Edits to a minibinder against a plant ubiquitin-like domain-containing protein

The starting design was a helical minibinder of 91 residues, modelled against the C-terminal stretch of a ubiquitin-like domain-containing protein from Mesangiospermae. All structures and binding outcomes described here were computed by prediction, and none was measured.

Target sequence, possibly a single domain of the protein: MKVTVVSRSGRELVKGGLELNDSASVADLQEAIYKRTKKFYPSRQRLTLPLPPGSKDRPIVLNYKKSLKDYCDGNSDNITVVFKDLGPQVSYARFFSGSTWVL

Starting binder sequence: SSLERVRQLFLNFLRRKAGDEEKKEYKPEDVTDEVWEQAAASMSDEEFEREMAALEREVNKILAEEESELVKRRIKANFEIFKNIIAELMQ

Structure prediction before any mutation:
Amino acid sequence: MKVTVVSRSGRELVKGGLELNDSASVADLQEAIYKRTKKFYPSRQRLTLPLPPGSKDRPIVLNYKKSLKDYCDGNSDNITVVFKDLGPQVSYARFFSGSTWVL
Amino acid sequence: SSLERVRQLFLNFLRRKAGDEEKKEYKPEDVTDEVWEQAAASMSDEEFEREMAALEREVNKILAEEESELVKRRIKANFEIFKNIIAELMQ
């Protein structure tokens, strides 16, 4: 399946989009974005579905545990997602207090 | 434990790079955003590569002593996260 990743301004974040397995999760997309940009690791990413121009609705935020196909219309093999950079995450300030240091 | 020894290696690295000579050691709560940012600002890309290679040697010594594959995987994962945080802050 092809994933087109755009910024809120409509510009492509990843030139030419991404090709992913049809069973790929949102987490798999986040990792692919990181590998292509070398900058935006998964926790820095907010991925949403596009809204019609002028919409006042809250965008649907993609859940990292769900399949990308869960967000596709019918038989579509293509999806467009809107990317927002959340900036360097405060989670690095908690790195040393996190559960990864406890067995 | 091996995991705690690695945590101390990373804490000591940040203390040294942030220039906090007044403390003998860091606890997790001593590591603020400013500590991370100061440590990242202290290094060129070349110094970062050298420092990470040196730190990796120390981590590998600990890995060589550790028998648990779960603990080894946790140590390796934490080291990758640590390097990635610093690399991101340097950009």

Binder residues Arg7, Phe10, Leu11 and Leu14 of helix 1, Pro28 and Val31 of the following loop, Trp36 of helix 2 and Phe82 of helix 4 surrounded target Phe96. Helices 2 and 4 also covered target Tyr92 and Phe95, while helices 1 and 4 held Trp101 and Leu103. Binder Arg7, Trp36, Arg74 and Asn78 formed hydrogen bonds to the target backbone. Each variant was made from and compared with the best design at that point, called the parent.

Variant 1. Relative to the parent, Phe10Arg + Leu11Phe probably bound worse, according to the prediction. Both helix 1 residues had rested against target Phe96, and Phe10 also against Trp101. The variant could not be placed on the target with confidence. A charge amid aromatic rings or a bulkier group beside Phe96 could each have been responsible. The starting design remained the parent.

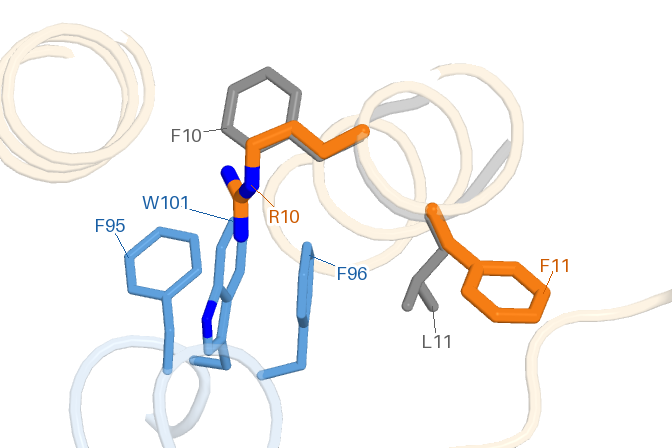
Phe10Arg + Leu11Phe near target Phe95, Phe96 and Trp101, with old side chains in gray, new ones in orange and target residues in blue. These views use one predicted model apiece and draw its polar contacts as dashes; the description keeps to bonds found in a majority of the models.

Variant 2. The Val71Phe + Glu88Arg change in helix 4 left predicted affinity about the same. Phenylalanine at 71 met target Leu103 as valine had, suggesting room for a larger hydrophobic group there. Position 88 made no persistent target contact with either charge. Neither edit was kept.

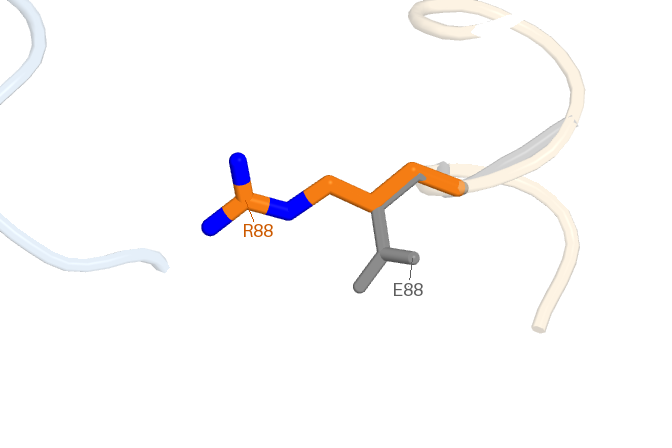
Glu88Arg, with no target residue close enough to be drawn.

Variant 3. For Phe82Tyr, the computed comparison with the parent came out about even. The helix 4 ring lay against target Phe95 and Phe96 before and after. The added hydroxyl appeared to be accommodated but found no hydrogen-bonding partner on the target, and the edit was not retained.

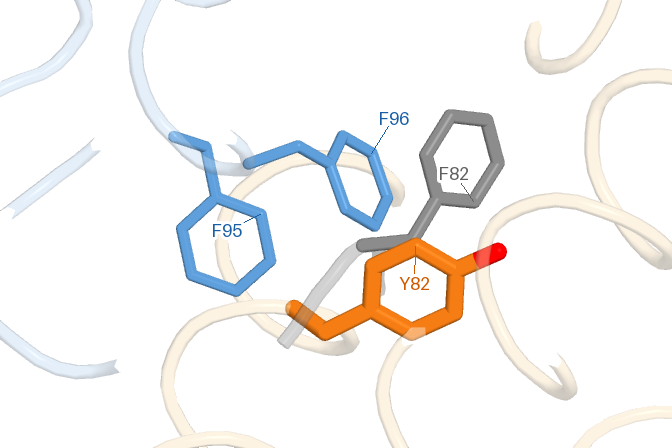
Phe82Tyr beside target Phe95 and Phe96.

Variant 4. Applied to this binder, Asp33Asn + Phe82Arg was predicted to be detrimental. Asp33 in helix 2 had touched target Tyr92, and Phe82 had contacted Phe95 and Phe96, but the variant gave no reliable pose. Replacing a ring with a charged group in an aromatic cluster was the more obvious suspect, although the edits were not separated. Both were discarded.

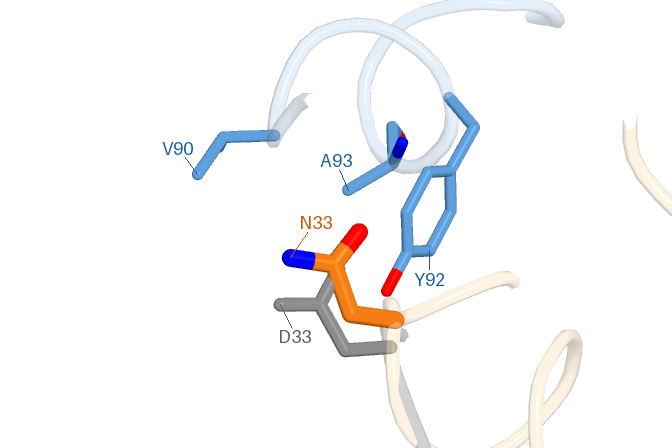
Asp33Asn near target Val90, Tyr92 and Ala93.

Variant 5. Gln91Glu seemed neutral for binding in the model. This C-terminal binder residue had no lasting target contact as either amide or acid, so the added charge apparently had little to act on. The parent was unchanged.

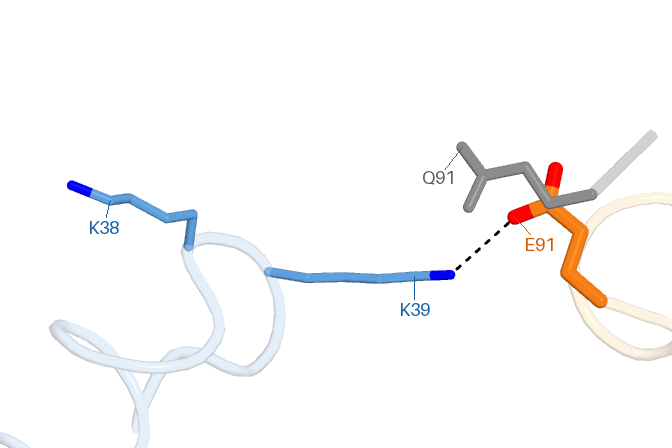
Gln91Glu with target Lys38 and Lys39.

Variant 6. Compared with the parent, Arg74Phe + Phe82Leu was expected to bind worse. In helix 4, Arg74 had hydrogen-bonded to the backbone of target Thr100 and Val102, which a phenyl ring cannot do. Leucine at 82 also removed the ring that had faced Phe95 and Phe96. No dependable pose emerged, and either loss might have accounted for the result. The pair was dropped.

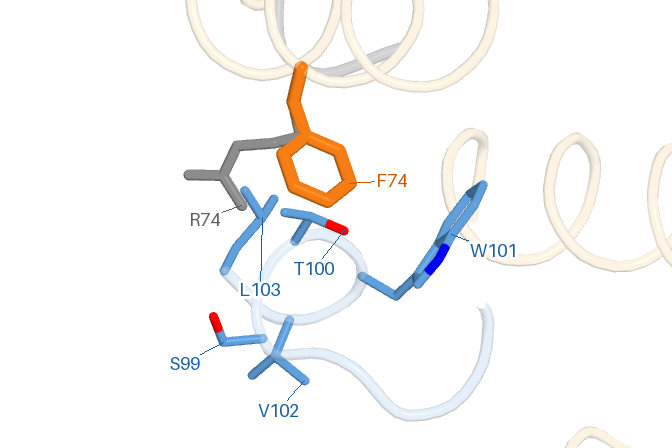
Arg74Phe near target Ser99 to Leu103.

Variant 7. Within helix 1, Arg7Lys made little difference to predicted affinity. Lysine preserved both the hydrogen bond to the backbone of target Phe96 and the packing against Phe96 and Trp101. A long side chain ending in a positively charged donor seemed sufficient, and Arg7 stayed in place.

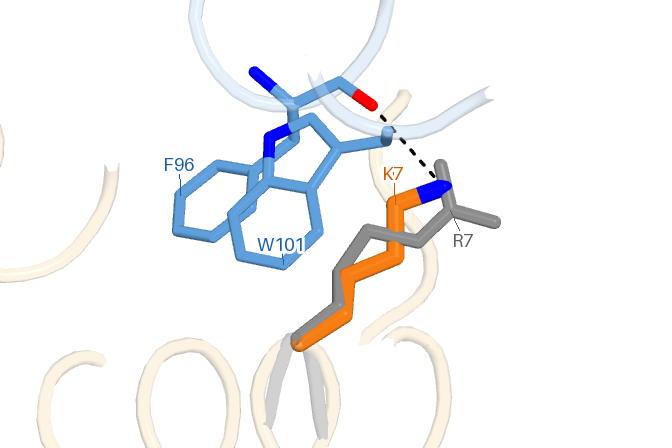
Arg7Lys beside target Phe96 and Trp101.

Variant 8. Ile85Gln was computed to be roughly equivalent to the parent. In helix 4, isoleucine had touched target Tyr92 and Phe95, whereas glutamine kept only Tyr92. Elsewhere, binder Asp33 gained hydrogen bonds to the backbone of Tyr92 and Ala93, and binder Glu88 gained one to Tyr92. These may have offset the lost hydrophobic contact. The edit was not carried forward.

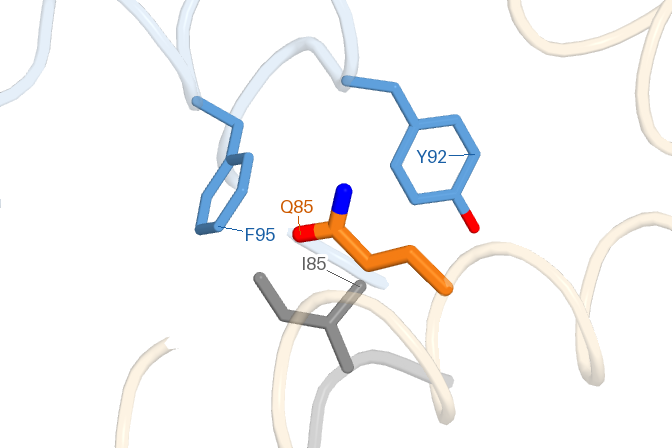
Ile85Gln beside target Tyr92 and Phe95.

Variant 9. Introduced into helix 4, Glu88Trp was predicted to be neutral. The indole reached target Leu86 and Gln89, where glutamate had made no consistent contact. This additional packing brought no evident benefit, and the parent was retained.

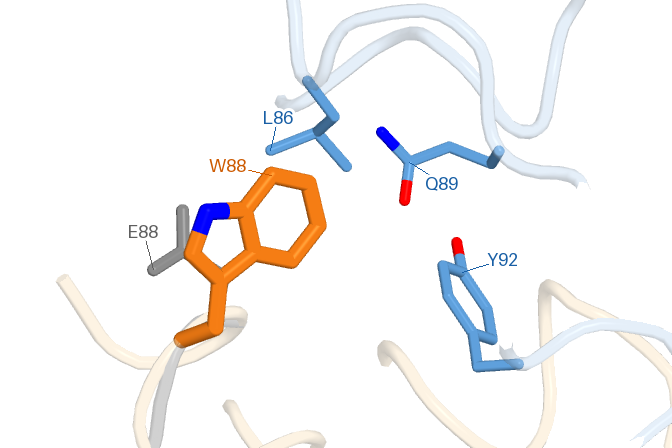
Glu88Trp with target Leu86, Gln89 and Tyr92.

Variant 10. Glu37Asp + Leu89Phe appeared to leave modelled binding much as it was. The shorter acid in helix 2 lost a marginal contact with target Tyr92, while phenylalanine in helix 4 met Tyr92 as leucine had. The pose shifted and binder Pro28 came against target Ser97, without a net advantage. Neither edit was adopted.

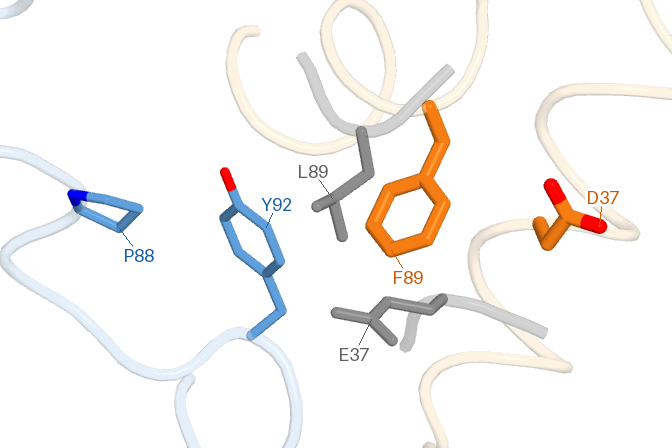
Glu37Asp + Leu89Phe with target Pro88 and Tyr92.

Variant 11. Relative to the parent, Glu37Gln + Ala77Arg was predicted to bind far better. In helix 2, Glu37 had only grazed target Tyr92, but Gln37 lay against Ser43 and hydrogen-bonded to Gln89. In helix 4, Ala77 had made no regular contact, and Arg77 merely brushed Thr100. Further away, the backbone of binder Ala18 gained a hydrogen bond to target Asn63, and binder Asp20 formed a salt bridge with Lys65.

The interface thus extended beyond the target's C-terminal stretch. The contacts pointed towards the neutral amide at 37, which can donate as well as accept hydrogen bonds, but neither edit was tested alone. Both were carried forward in the new parent.

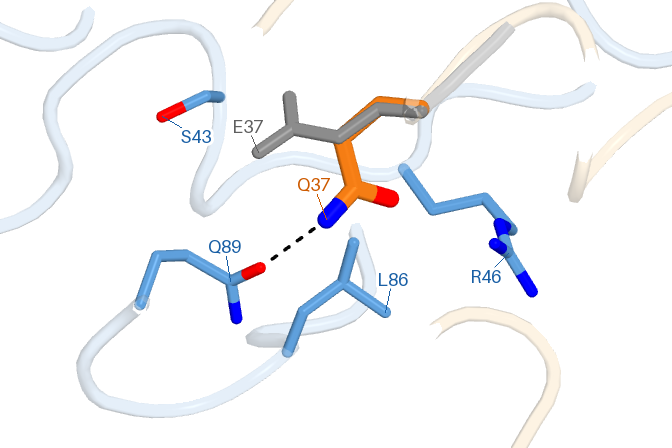
Glu37Gln with target Ser43, Arg46, Leu86 and Gln89.

Variant 12. The Gln38Ile change in helix 2 greatly decreased predicted affinity. Both side chains contacted target Asn63 and Tyr64, so the contacts did not explain the size of the effect. A β-branched hydrophobic residue may have fitted this partly polar surface less well than a flexible amide. Gln38 was kept.

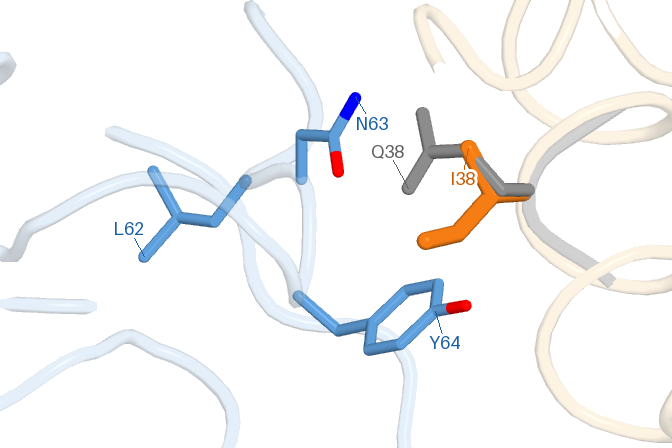
Gln38Ile beside target Leu62, Asn63 and Tyr64.

Variant 13. For Val31Ala + Glu47Arg, the computed outcome was worse than the parent. Alanine in the loop still touched target Phe96, though with less surface to offer, and binder Pro28 lost its contact with Ser97. In helix 3, Glu47 had lightly touched target Arg58, whereas Arg47 found no stable partner. Looser packing, repulsion between the arginines, or both could have contributed. The edits were rejected.

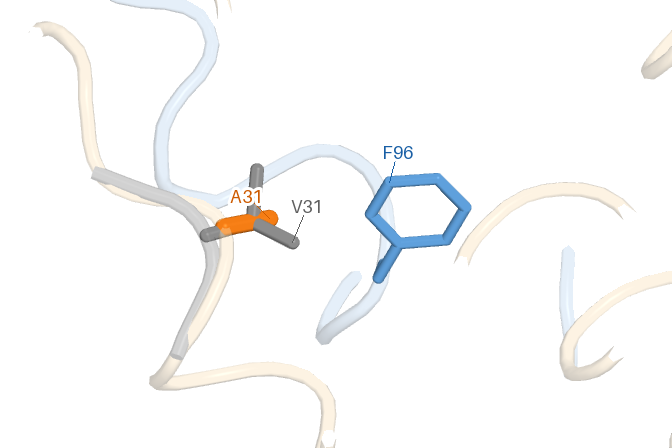
Val31Ala beside target Phe96.

Variant 14. Applied to the parent, Ile85Arg was predicted to weaken binding. Arginine still contacted target Tyr92 and Phe95, so no lost partner accounted for the result. Since neutral glutamine had been tolerated in the earlier parent, the cost may have come from fitting a longer, charged side chain against these rings. Ile85 remained.

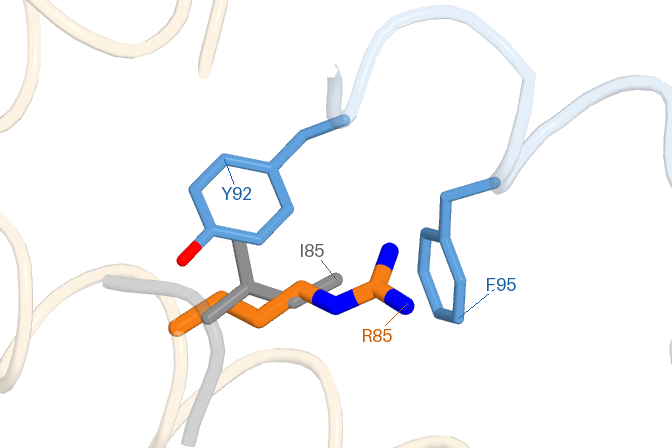
Ile85Arg beside target Tyr92 and Phe95.

Variant 15. Glu34Gln seemed to help binding greatly in the model. Glutamate at this helix 2 position had contacted only target Tyr64. Glutamine kept that contact, added packing against Pro42 and hydrogen-bonded to Gln30. As the side chains are almost the same size, the gain probably arose from removing the charge and supplying a hydrogen-bond donor. This variant became the parent.

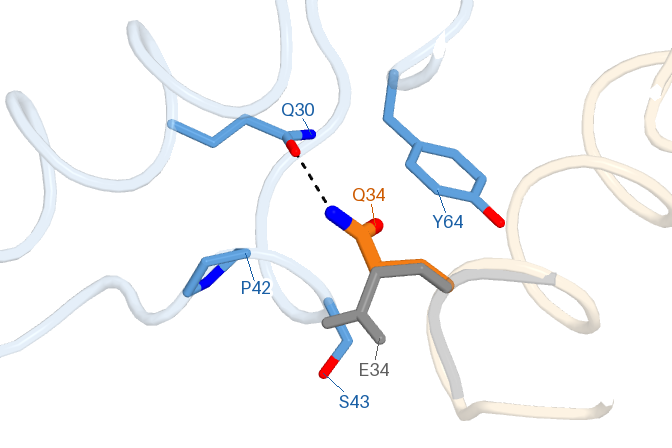
Glu34Gln with target Gln30, Pro42, Ser43 and Tyr64.

Variant 16. Against the new parent, Arg7Glu was expected to bind worse. Glutamate still lay against target Phe96 and Trp101 but lost the hydrogen bond to the Phe96 backbone. Binder Phe10 gained contact with Phe95, while binder Pro28 left Ser97, Gln37 left Ser43, and Asp33 lost its hydrogen bond to the Tyr92 backbone. Together with the tolerance of lysine, this suggested that position 7 needed a donor, plausibly a positively charged one. The edit was discarded.

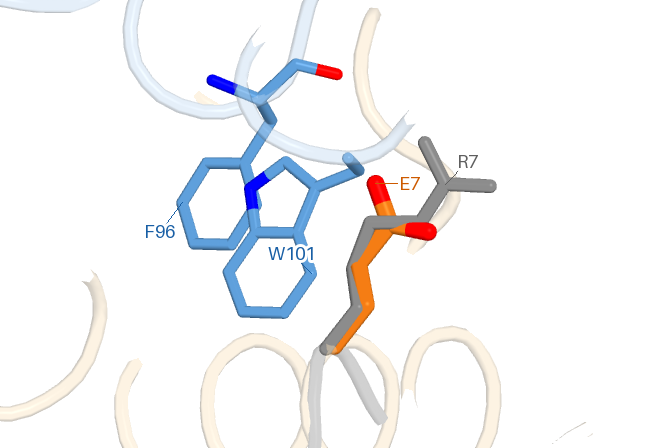
Arg7Glu beside target Phe96 and Trp101.

Variant 17. Within helix 2, Gln34Phe sharply lowered predicted affinity. The ring contacted target Pro42, Ser43 and Tyr64 but could not keep the hydrogen bond to Gln30, and binder Glu88 no longer rested on Tyr92. Glutamine had now outperformed both an acid and an aromatic residue, consistent with a site that favored a neutral hydrogen-bonding group. Gln34 was retained.

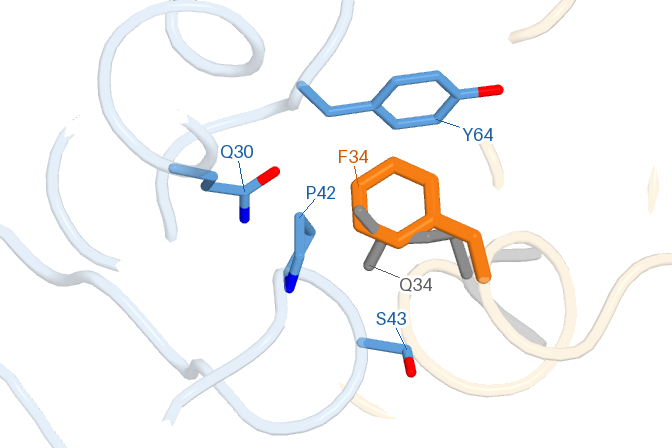
Gln34Phe with target Gln30, Pro42, Ser43 and Tyr64.

Variant 18. Phe10Met + Glu88Met was computed to be about level with the parent. Methionine at 10 in helix 1 preserved the contacts with target Phe96 and Trp101, suggesting that a flexible hydrophobic chain could stand in for the ring. In helix 4, Glu88 had both touched and hydrogen-bonded to Tyr92 in this parent, and methionine kept only the packing. Neither edit was taken up.

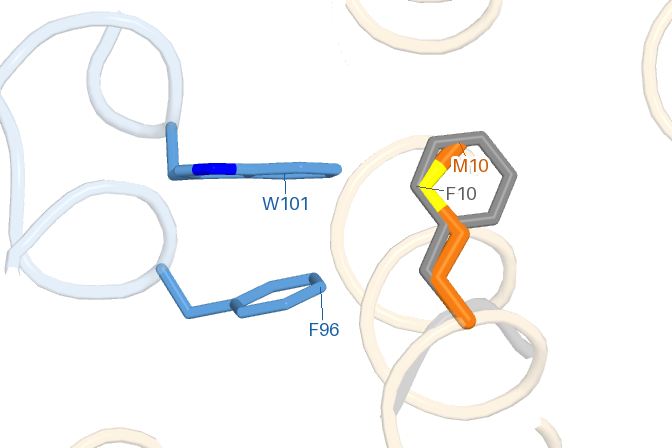
Phe10Met beside target Phe96 and Trp101.

The best design overall was variant 15, which carried Glu34Gln + Glu37Gln + Ala77Arg. It was predicted to bind far better than the starting design, and its interface was modelled with confidence.

Final binder sequence: SSLERVRQLFLNFLRRKAGDEEKKEYKPEDVTDQVWQQAAASMSDEEFEREMAALEREVNKILAEEESELVKRRIKRNFEIFKNIIAELMQ

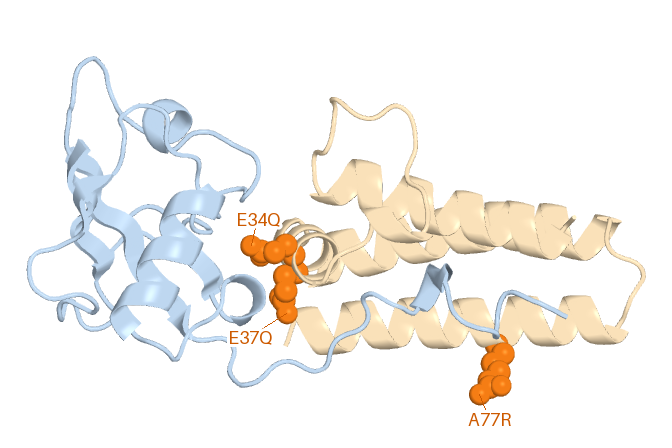
The final complex, with the target in pale blue, the binder in pale orange and the side chains that differ from the start as orange spheres.

Taken together, the predictions favored a hydrophobic cradle for target Tyr92, Phe95, Phe96 and Trp101, built from binder Phe10, Leu11, Leu14, Val31, Trp36, Phe82 and Ile85, among others. Tyrosine at 82, glutamine at 85 and, in a paired edit, methionine at 10 were tolerated. Every variant that put arginine at 10, 82 or 85 fared worse, although only 85 was tested alone. The predictions also favored donors directed at the target backbone: arginine or lysine rather than glutamate at 7, and probably Arg74, whose replacement was tested only alongside another edit.

The large predicted gains involved helix 2, where glutamines at 34, 37 and 38 faced target Gln30, Pro42, Ser43, Asn63, Tyr64 and Gln89. The evidence for an amide was direct at 34 and 38, whereas Gln37 shared its credit with Arg77. In the final model, binder Asp20 and Glu47 flanked this region, forming salt bridges with target Lys65 and Arg58. Substitutions at 71, 88, 89 and 91 offered no predicted advantage. The predictions therefore favored keeping the cradle intact and presenting neutral amides to the adjoining surface, while avoiding an acid or a bulky ring at 34 and a branched hydrophobic residue at 38.